The target is a putative transcriptional regulator from Actinomycetes: MTQGPAPQRDEQQVSAWIERFASTLMASGFPRMPARVFVALESSDSGRMTAAELAERLQISPAAVSGAVRYLAGINMIRREREPGSRRDYYYLPDNVWQEVITRRDQLLARWQEDLREGMRAVGPDTPAGRRIADTLDFYVFMGEEVPNIVKRWQERRAARTRNAPHPDPTPPPHTTPTPPAKAG

The starting design is a 71-residue minibinder: SEDEEFIEEQEKNLDKFLKENPQFEPHKDFMREILRFALKSNIEKFKKFSFQQIIFYVKTLFDIFIFMLNN

Computed backbone of the complex, before any changes:
């Protein structure tokens, strides 16, 4: 089966996905314009866009793009690059952007933990309010510690499945050929 | 076992969540995978949390993992 030639890219579905995923990022604490810019970059085939392209794609002002890219660059969610011979900057997602998302969330959780500790001190830790705050703090401390561990285990699980694929990565550590083999190790 | 009973209870709670939140229905198998993965990683801690906290944690992981899969 198969339909006739299907488009590789459906722009209406891409636009709908951008808005849905941006909403998901906003629920995780991202501001609106940075979230939309981030997802627009994620959806691009080239993986990079100029500020003018972002403004046109998202139908927002150049000032809104400027603020959004400044925010994202400040939290290491995008990179800026000027190619040799070009007068324009391109913005793109770094290869490890998911690690930056987790780092940003960890910083937010740390701030919430400090606010909860301050509140617990203010109401008294041995009061009913203090004990409720302590329980909430316990959950956020656990969450801040466990999310990075879970993501790391998820990555290891994906790597193991990839190694069982037909061709593992051929660029191993420096102990490979033509150097002395593992016995140098 | 007691751990498997806890996991099954949370899976039933997830099913109720999905009925109330149909935007996640296309991802139900993935969310169940995330739930089981998370619970098995630290089952004794999760037994002390409410489902509201567990689903918040699962949704957080879902957001992260969906982003990773789209890259």

The site is mostly helical and rich in hydrophobic side chains. Target residues Phe139, Phe142, Met143, Val147, Ile150, Val151 and Trp154 form a long nonpolar strip, with Phe21, Thr24 and Trp98 contributing further surface. The binder lays helix 4 across this site, supported by helices 2 and 3. Every structure and outcome here is a computational prediction, not a laboratory measurement. Each design is compared with the baseline, meaning the best design so far.

The first design carries F49W, in a binder loop where Phe49 rests against the target's Phe139 and Phe142. What happens to predicted binding is that it goes down. The model cannot place this variant reliably, so there are no new contacts to read. The larger indole may simply not fit between the two target rings.

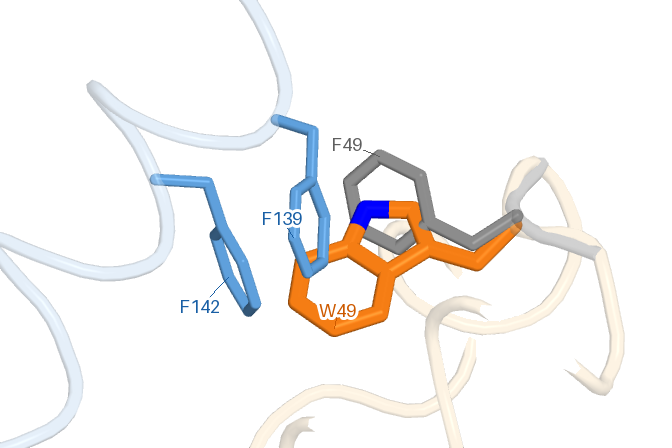
F49W beside target Phe139 and Phe142, laid onto the earlier pose, with the old side chain gray, the new one orange and target residues blue. Only one of the repeated predictions is pictured each time, with dashes for its possible hydrogen bonds; the discussion ignores those that don't recur across predictions.

Next is Q53I, on helix 4, where the binder's Gln53 lies against target Phe139. What it does, basically, is reduce predicted binding. No dependable arrangement of the complex emerges. Isoleucine branches close to the backbone and may sit less comfortably here than flexible glutamine.

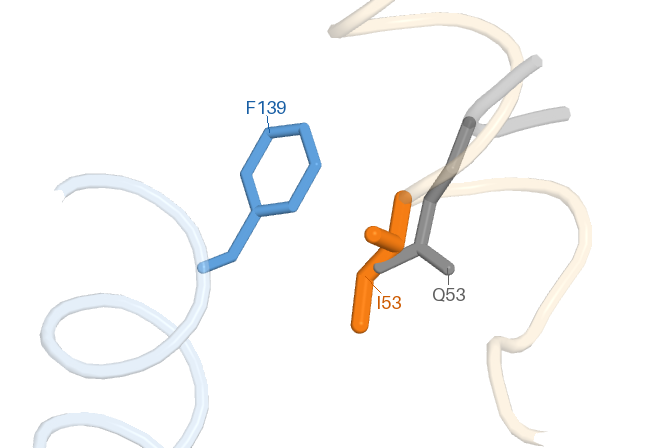
Q53I next to target Phe139.

On helix 2, F37L replaces a ring that touches the target's Ile150, Arg153 and Trp154. Bearing this mutation, the binder is expected to bind about as strongly as before, and the baseline stays. The binder shifts, and its leucine reaches only target Ile150. The contacts do not explain why losing the others costs so little.

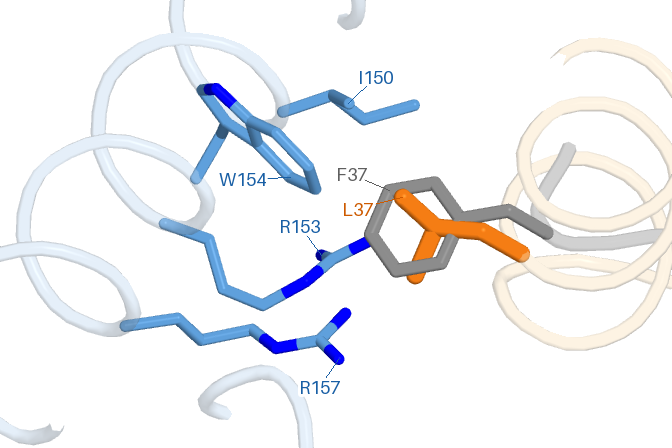
F37L with target Ile150, Arg153, Trp154 and Arg157.

I64F enlarges a helix 4 residue that meets target Val151. Think of it as a downgrade to modelled binding. The binder's placement becomes uncertain, perhaps because a rigid ring needs more room than this spot offers.

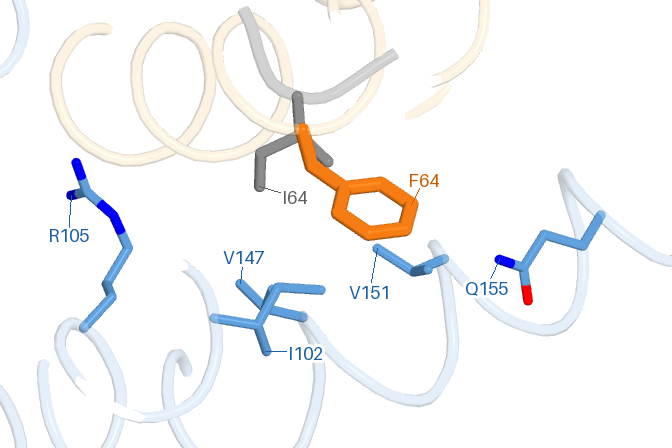
I64F among target Ile102, Arg105, Val147, Val151 and Gln155.

L69K lies near the end of helix 4, where the binder's Leu69 has no consistent contact with the target. With this mutation, predicted binding goes up, and the design becomes the baseline. The lysine only grazes target Arg158, while binder Asp63 picks up target Phe21. These contacts explain little, though a charged side chain may suit a probably exposed position better than leucine.

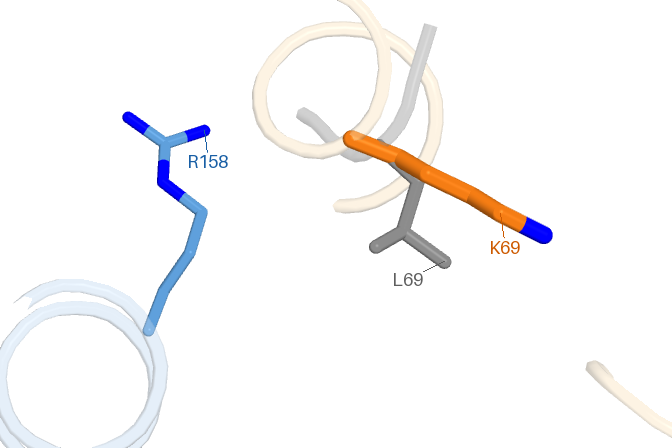
L69K near target Arg158.

With Lys69 in place, Y57F removes the hydroxyl from a helix 4 ring that contacts the target's Phe142, Met143, Val147 and Ile150. What this does is boost predicted binding by a large margin, so it is carried forward too. The binder resettles, and the ring adds target Phe139 and Glu146 to its partners. Binder His27 and Ile66 reach target Thr24, and binder Asp63 trades target Phe21 for a salt bridge to Arg105. Binder Lys45 and Phe67 lose target Asp138 and Glu42, respectively. The likely reason for the gain is that burying a hydroxyl in this oily strip costs hydrogen bonds to water, a price phenylalanine avoids.

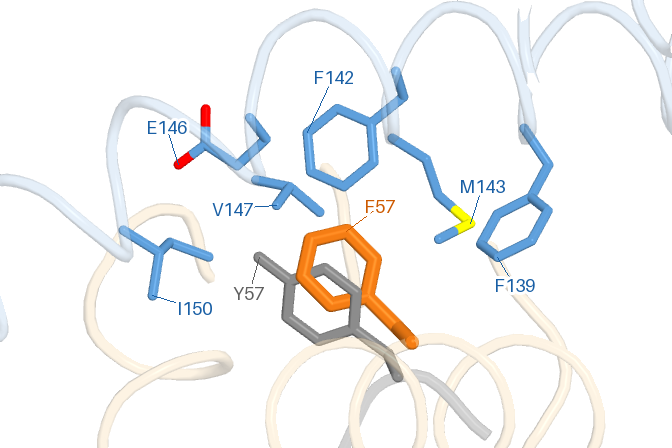
Y57F with target Phe139, Phe142, Met143, Glu146, Val147 and Ile150.

Q53K puts a positive charge where the binder's glutamine meets target Phe139. With this substitution, the binder is predicted to hold the target less strongly. Lysine still touches that ring, but the binder moves and its Phe67 loses target Met77 and Val97. A local change may therefore be disturbing packing far along the helix.

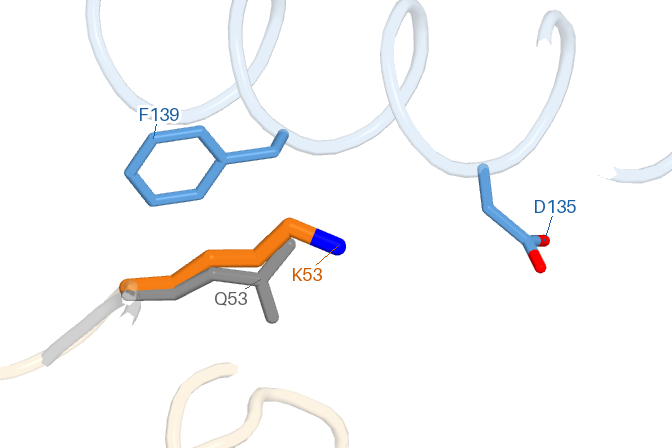
Q53K near target Asp135 and Phe139, with the old binder laid onto the new pose.

The next design pairs K45R, on helix 3, with K69D. In the baseline, binder Lys45 leans on target Phe142 and Lys69 just brushes target Arg158. Think of the pair as neutral for predicted binding; neither is kept. The arginine retains the ring contact and forms a salt bridge with target Asp138, while the aspartate hydrogen-bonds to target Trp154 and pairs with Arg158. Such polar links may only just repay the cost of shedding water.

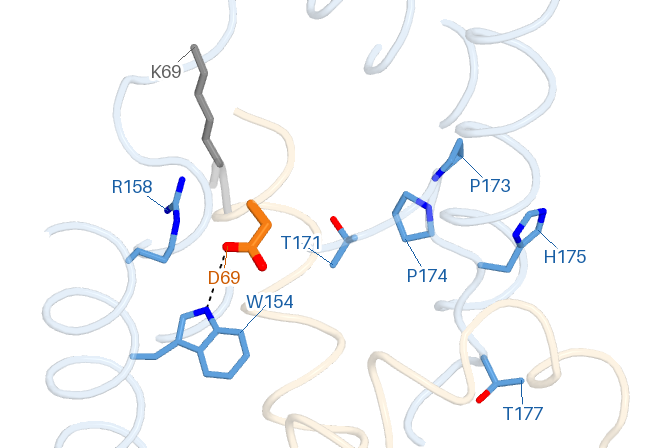
K69D with target Trp154, Arg158 and residues of the target's tail.

F30I and F57Q also come together. The binder's Phe30, on helix 2, touches target Trp154, and its Phe57 spans the strip from target Phe139 to Ile150. What happens to computed binding is that it falls sharply. Isoleucine keeps the tryptophan contact, but glutamine reaches only target Val147. The binder shifts, its His27 and Ile66 leave target Thr24, and its Ser41 leaves target Ile150. Putting an amide in the nonpolar strip is the likelier cause, although neither mutation is tested alone.

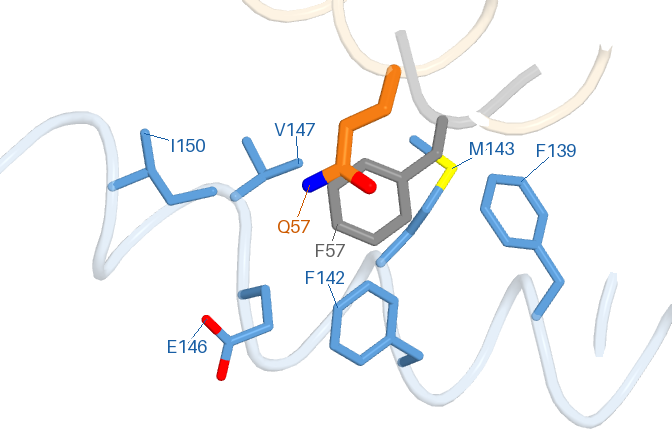
F57Q with target Phe139, Phe142, Met143, Glu146, Val147 and Ile150.

D63E lengthens the helix 4 acid that forms a salt bridge with target Arg105. Basically, it leaves predicted binding about where it was, and the baseline keeps aspartate. In a shifted pose, glutamate preserves the bridge and also touches target Ser28 and Val101, suggesting room for a longer side chain but little reward for length alone.

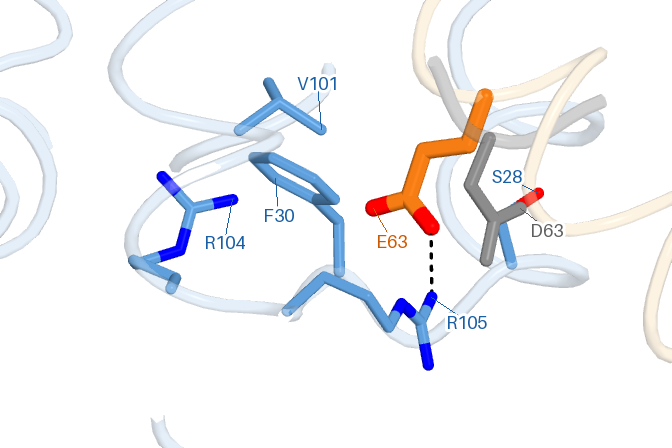
D63E among target Ser28, Phe30, Val101, Arg104 and Arg105.

D63G instead removes the side chain that pairs with target Arg105. Bearing glycine here, the binder is expected to bind less strongly. The position no longer holds a lasting contact, binder Thr60 loses target Arg105, and binder Phe67 loses target Val97. New links from binder Lys45 to target Asp138 and binder Met68 to target Val151 do not compensate. Both the missing contacts and glycine's tendency to loosen helices may contribute.

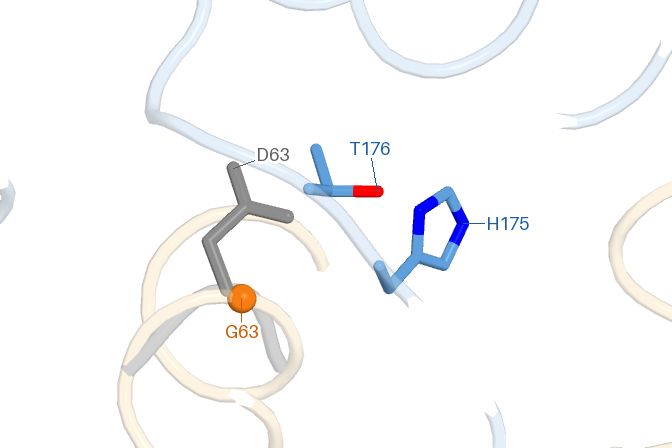
D63G with target His175 and Thr176, the old binder laid onto the new pose.

Q53I now returns on the current baseline, where binder Gln53 still meets target Phe139. Think of it as a large downgrade to predicted binding. Once again the model settles on no trustworthy complex. Facing an aromatic ring apparently does not make a position suitable for just any hydrophobic residue.

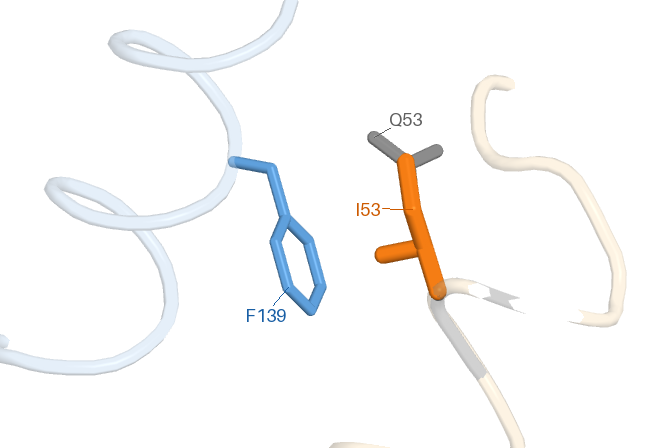
Q53I beside target Phe139, laid onto the earlier pose.

Another design combines Q53K with M68I, changing both the glutamine beside target Phe139 and a helix 4 methionine that touches target Trp98 and Gln155. Modelled binding goes down. Lysine keeps its ring contact, whereas isoleucine retains only the tryptophan. As the binder moves, its Phe56 loses target Trp112 and its Leu61 loses target Val147. Since Q53K is unfavorable alone, the share due to M68I is unclear.

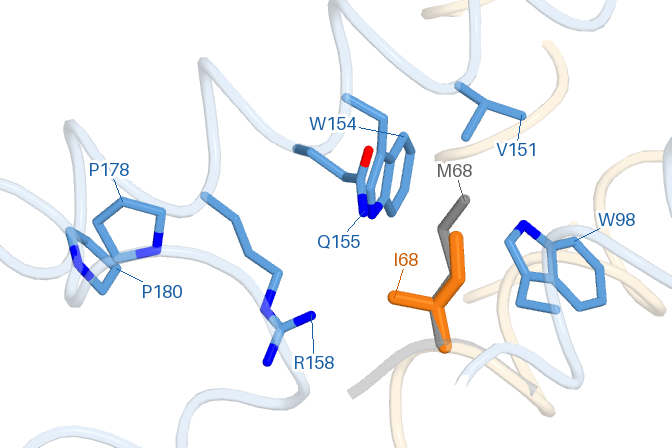
M68I with target Trp98, Val151, Trp154, Gln155 and Arg158.

D63Q and F67L sit a turn apart on helix 4. Binder Asp63 pairs with target Arg105, while binder Phe67 nestles among the target's Leu25, Phe30, Phe38, Met77, Val97, Trp98 and Val101. What the two do together is boost predicted binding, and both enter the baseline. Glutamine gives up the salt bridge but hydrogen-bonds to target Ser28, including its backbone, and touches target Phe30 and Val101. Leucine relinquishes those last two residues and keeps the rest of the pocket. Binder Ile64 gains target Trp98, and binder Phe56 loses target Trp112. The new side chains may share the space better, but neither can be credited separately.

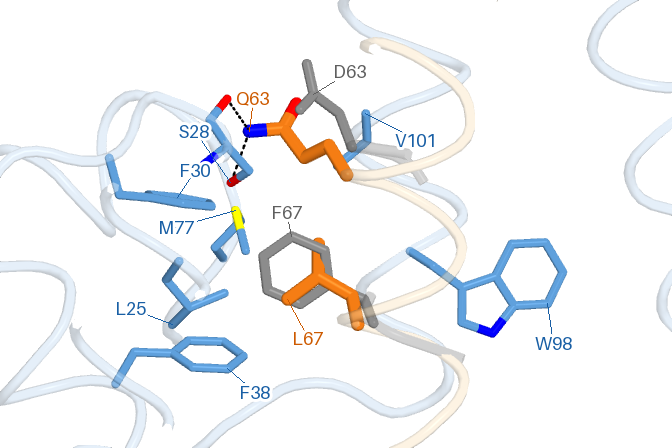
D63Q and F67L among target Leu25, Ser28, Phe30, Phe38, Met77, Trp98 and Val101.

M68L changes only the binder methionine lying against target Trp98 and Gln155. With leucine there, the binder is predicted to bind less strongly. Both contacts persist, so they offer no explanation; methionine's unbranched chain may just follow the surface more closely.

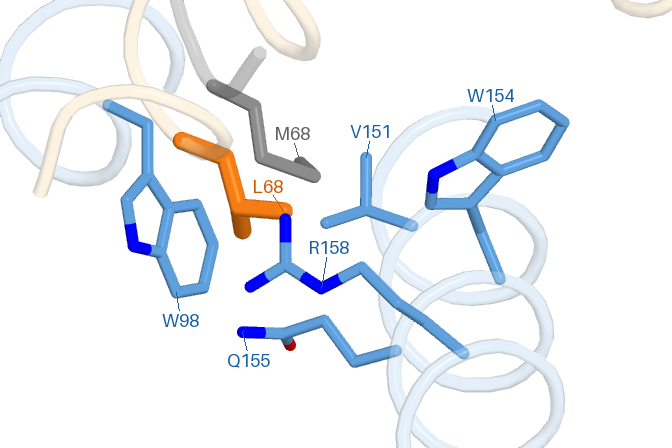
M68L with target Trp98, Val151, Trp154, Gln155 and Arg158.

S41N and F62Y alter a helix 2 serine touching target Ile150 and a helix 4 ring touching target Ser28. Think of this pair as a downgrade to expected binding. Asparagine keeps the isoleucine contact and hydrogen-bonds to target Glu146 and Arg153, while tyrosine only skims target Trp17 and Phe21. The binder shifts, and its Gln23, Gln63 and Ile64 lose target Ala27, Phe30 and Val101, respectively. Lost packing plausibly outweighs the added hydrogen bonds, though either mutation could be responsible.

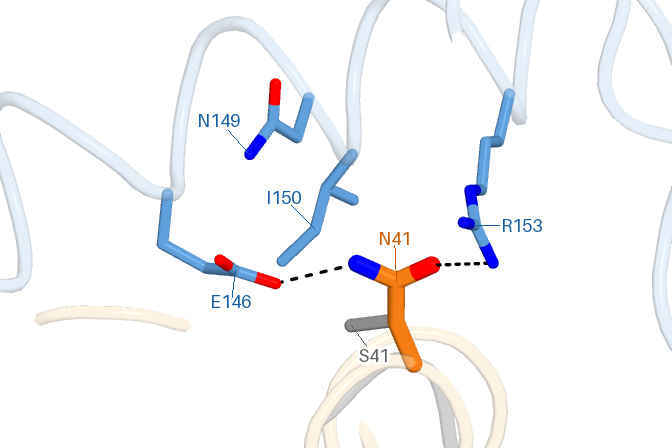
S41N with target Glu146, Asn149, Ile150 and Arg153, the old binder laid onto the new pose.

The best design overall carries Y57F, D63Q, F67L and L69K, and is predicted to bind far better than the start: SEDEEFIEEQEKNLDKFLKENPQFEPHKDFMREILRFALKSNIEKFKKFSFQQIIFFVKTLFQIFILMKNN

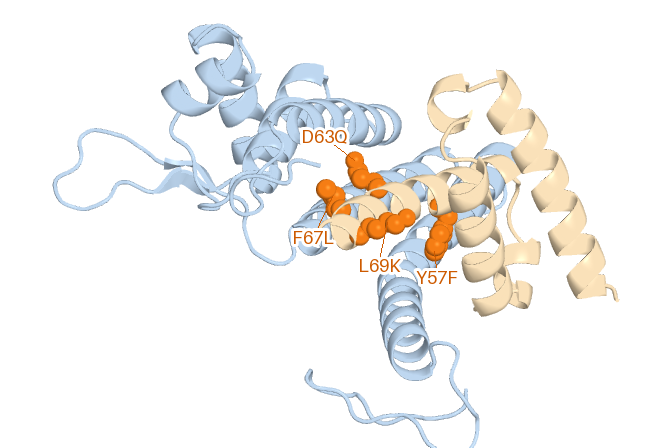
The final complex, with the target pale blue, the binder pale orange and side chains that differ from the start as orange spheres.

The predictions favor a binder whose helix 4 fits closely along the target's nonpolar strip. The clearest preference is for phenylalanine at binder position 57, without a polar tip. Further along, they favor binder Gln63 and Leu67 as a pair, one hydrogen-bonding to target Ser28 and the other occupying the pocket beside target Trp98. They also favor keeping the binder's Phe49, Gln53, Ile64 and Met68, and having a charged residue rather than leucine at 69. Binder position 37 appears more forgiving, accepting leucine in the starting design.

On the same evidence, the binder changes to avoid are larger rings at 49 or added bulk at 64, isoleucine or lysine at 53, glycine at 63 and leucine at 68. Extra salt bridges and hydrogen bonds around the rim bring no predicted gain in the combinations tried, so the fit of the central packing deserves attention first.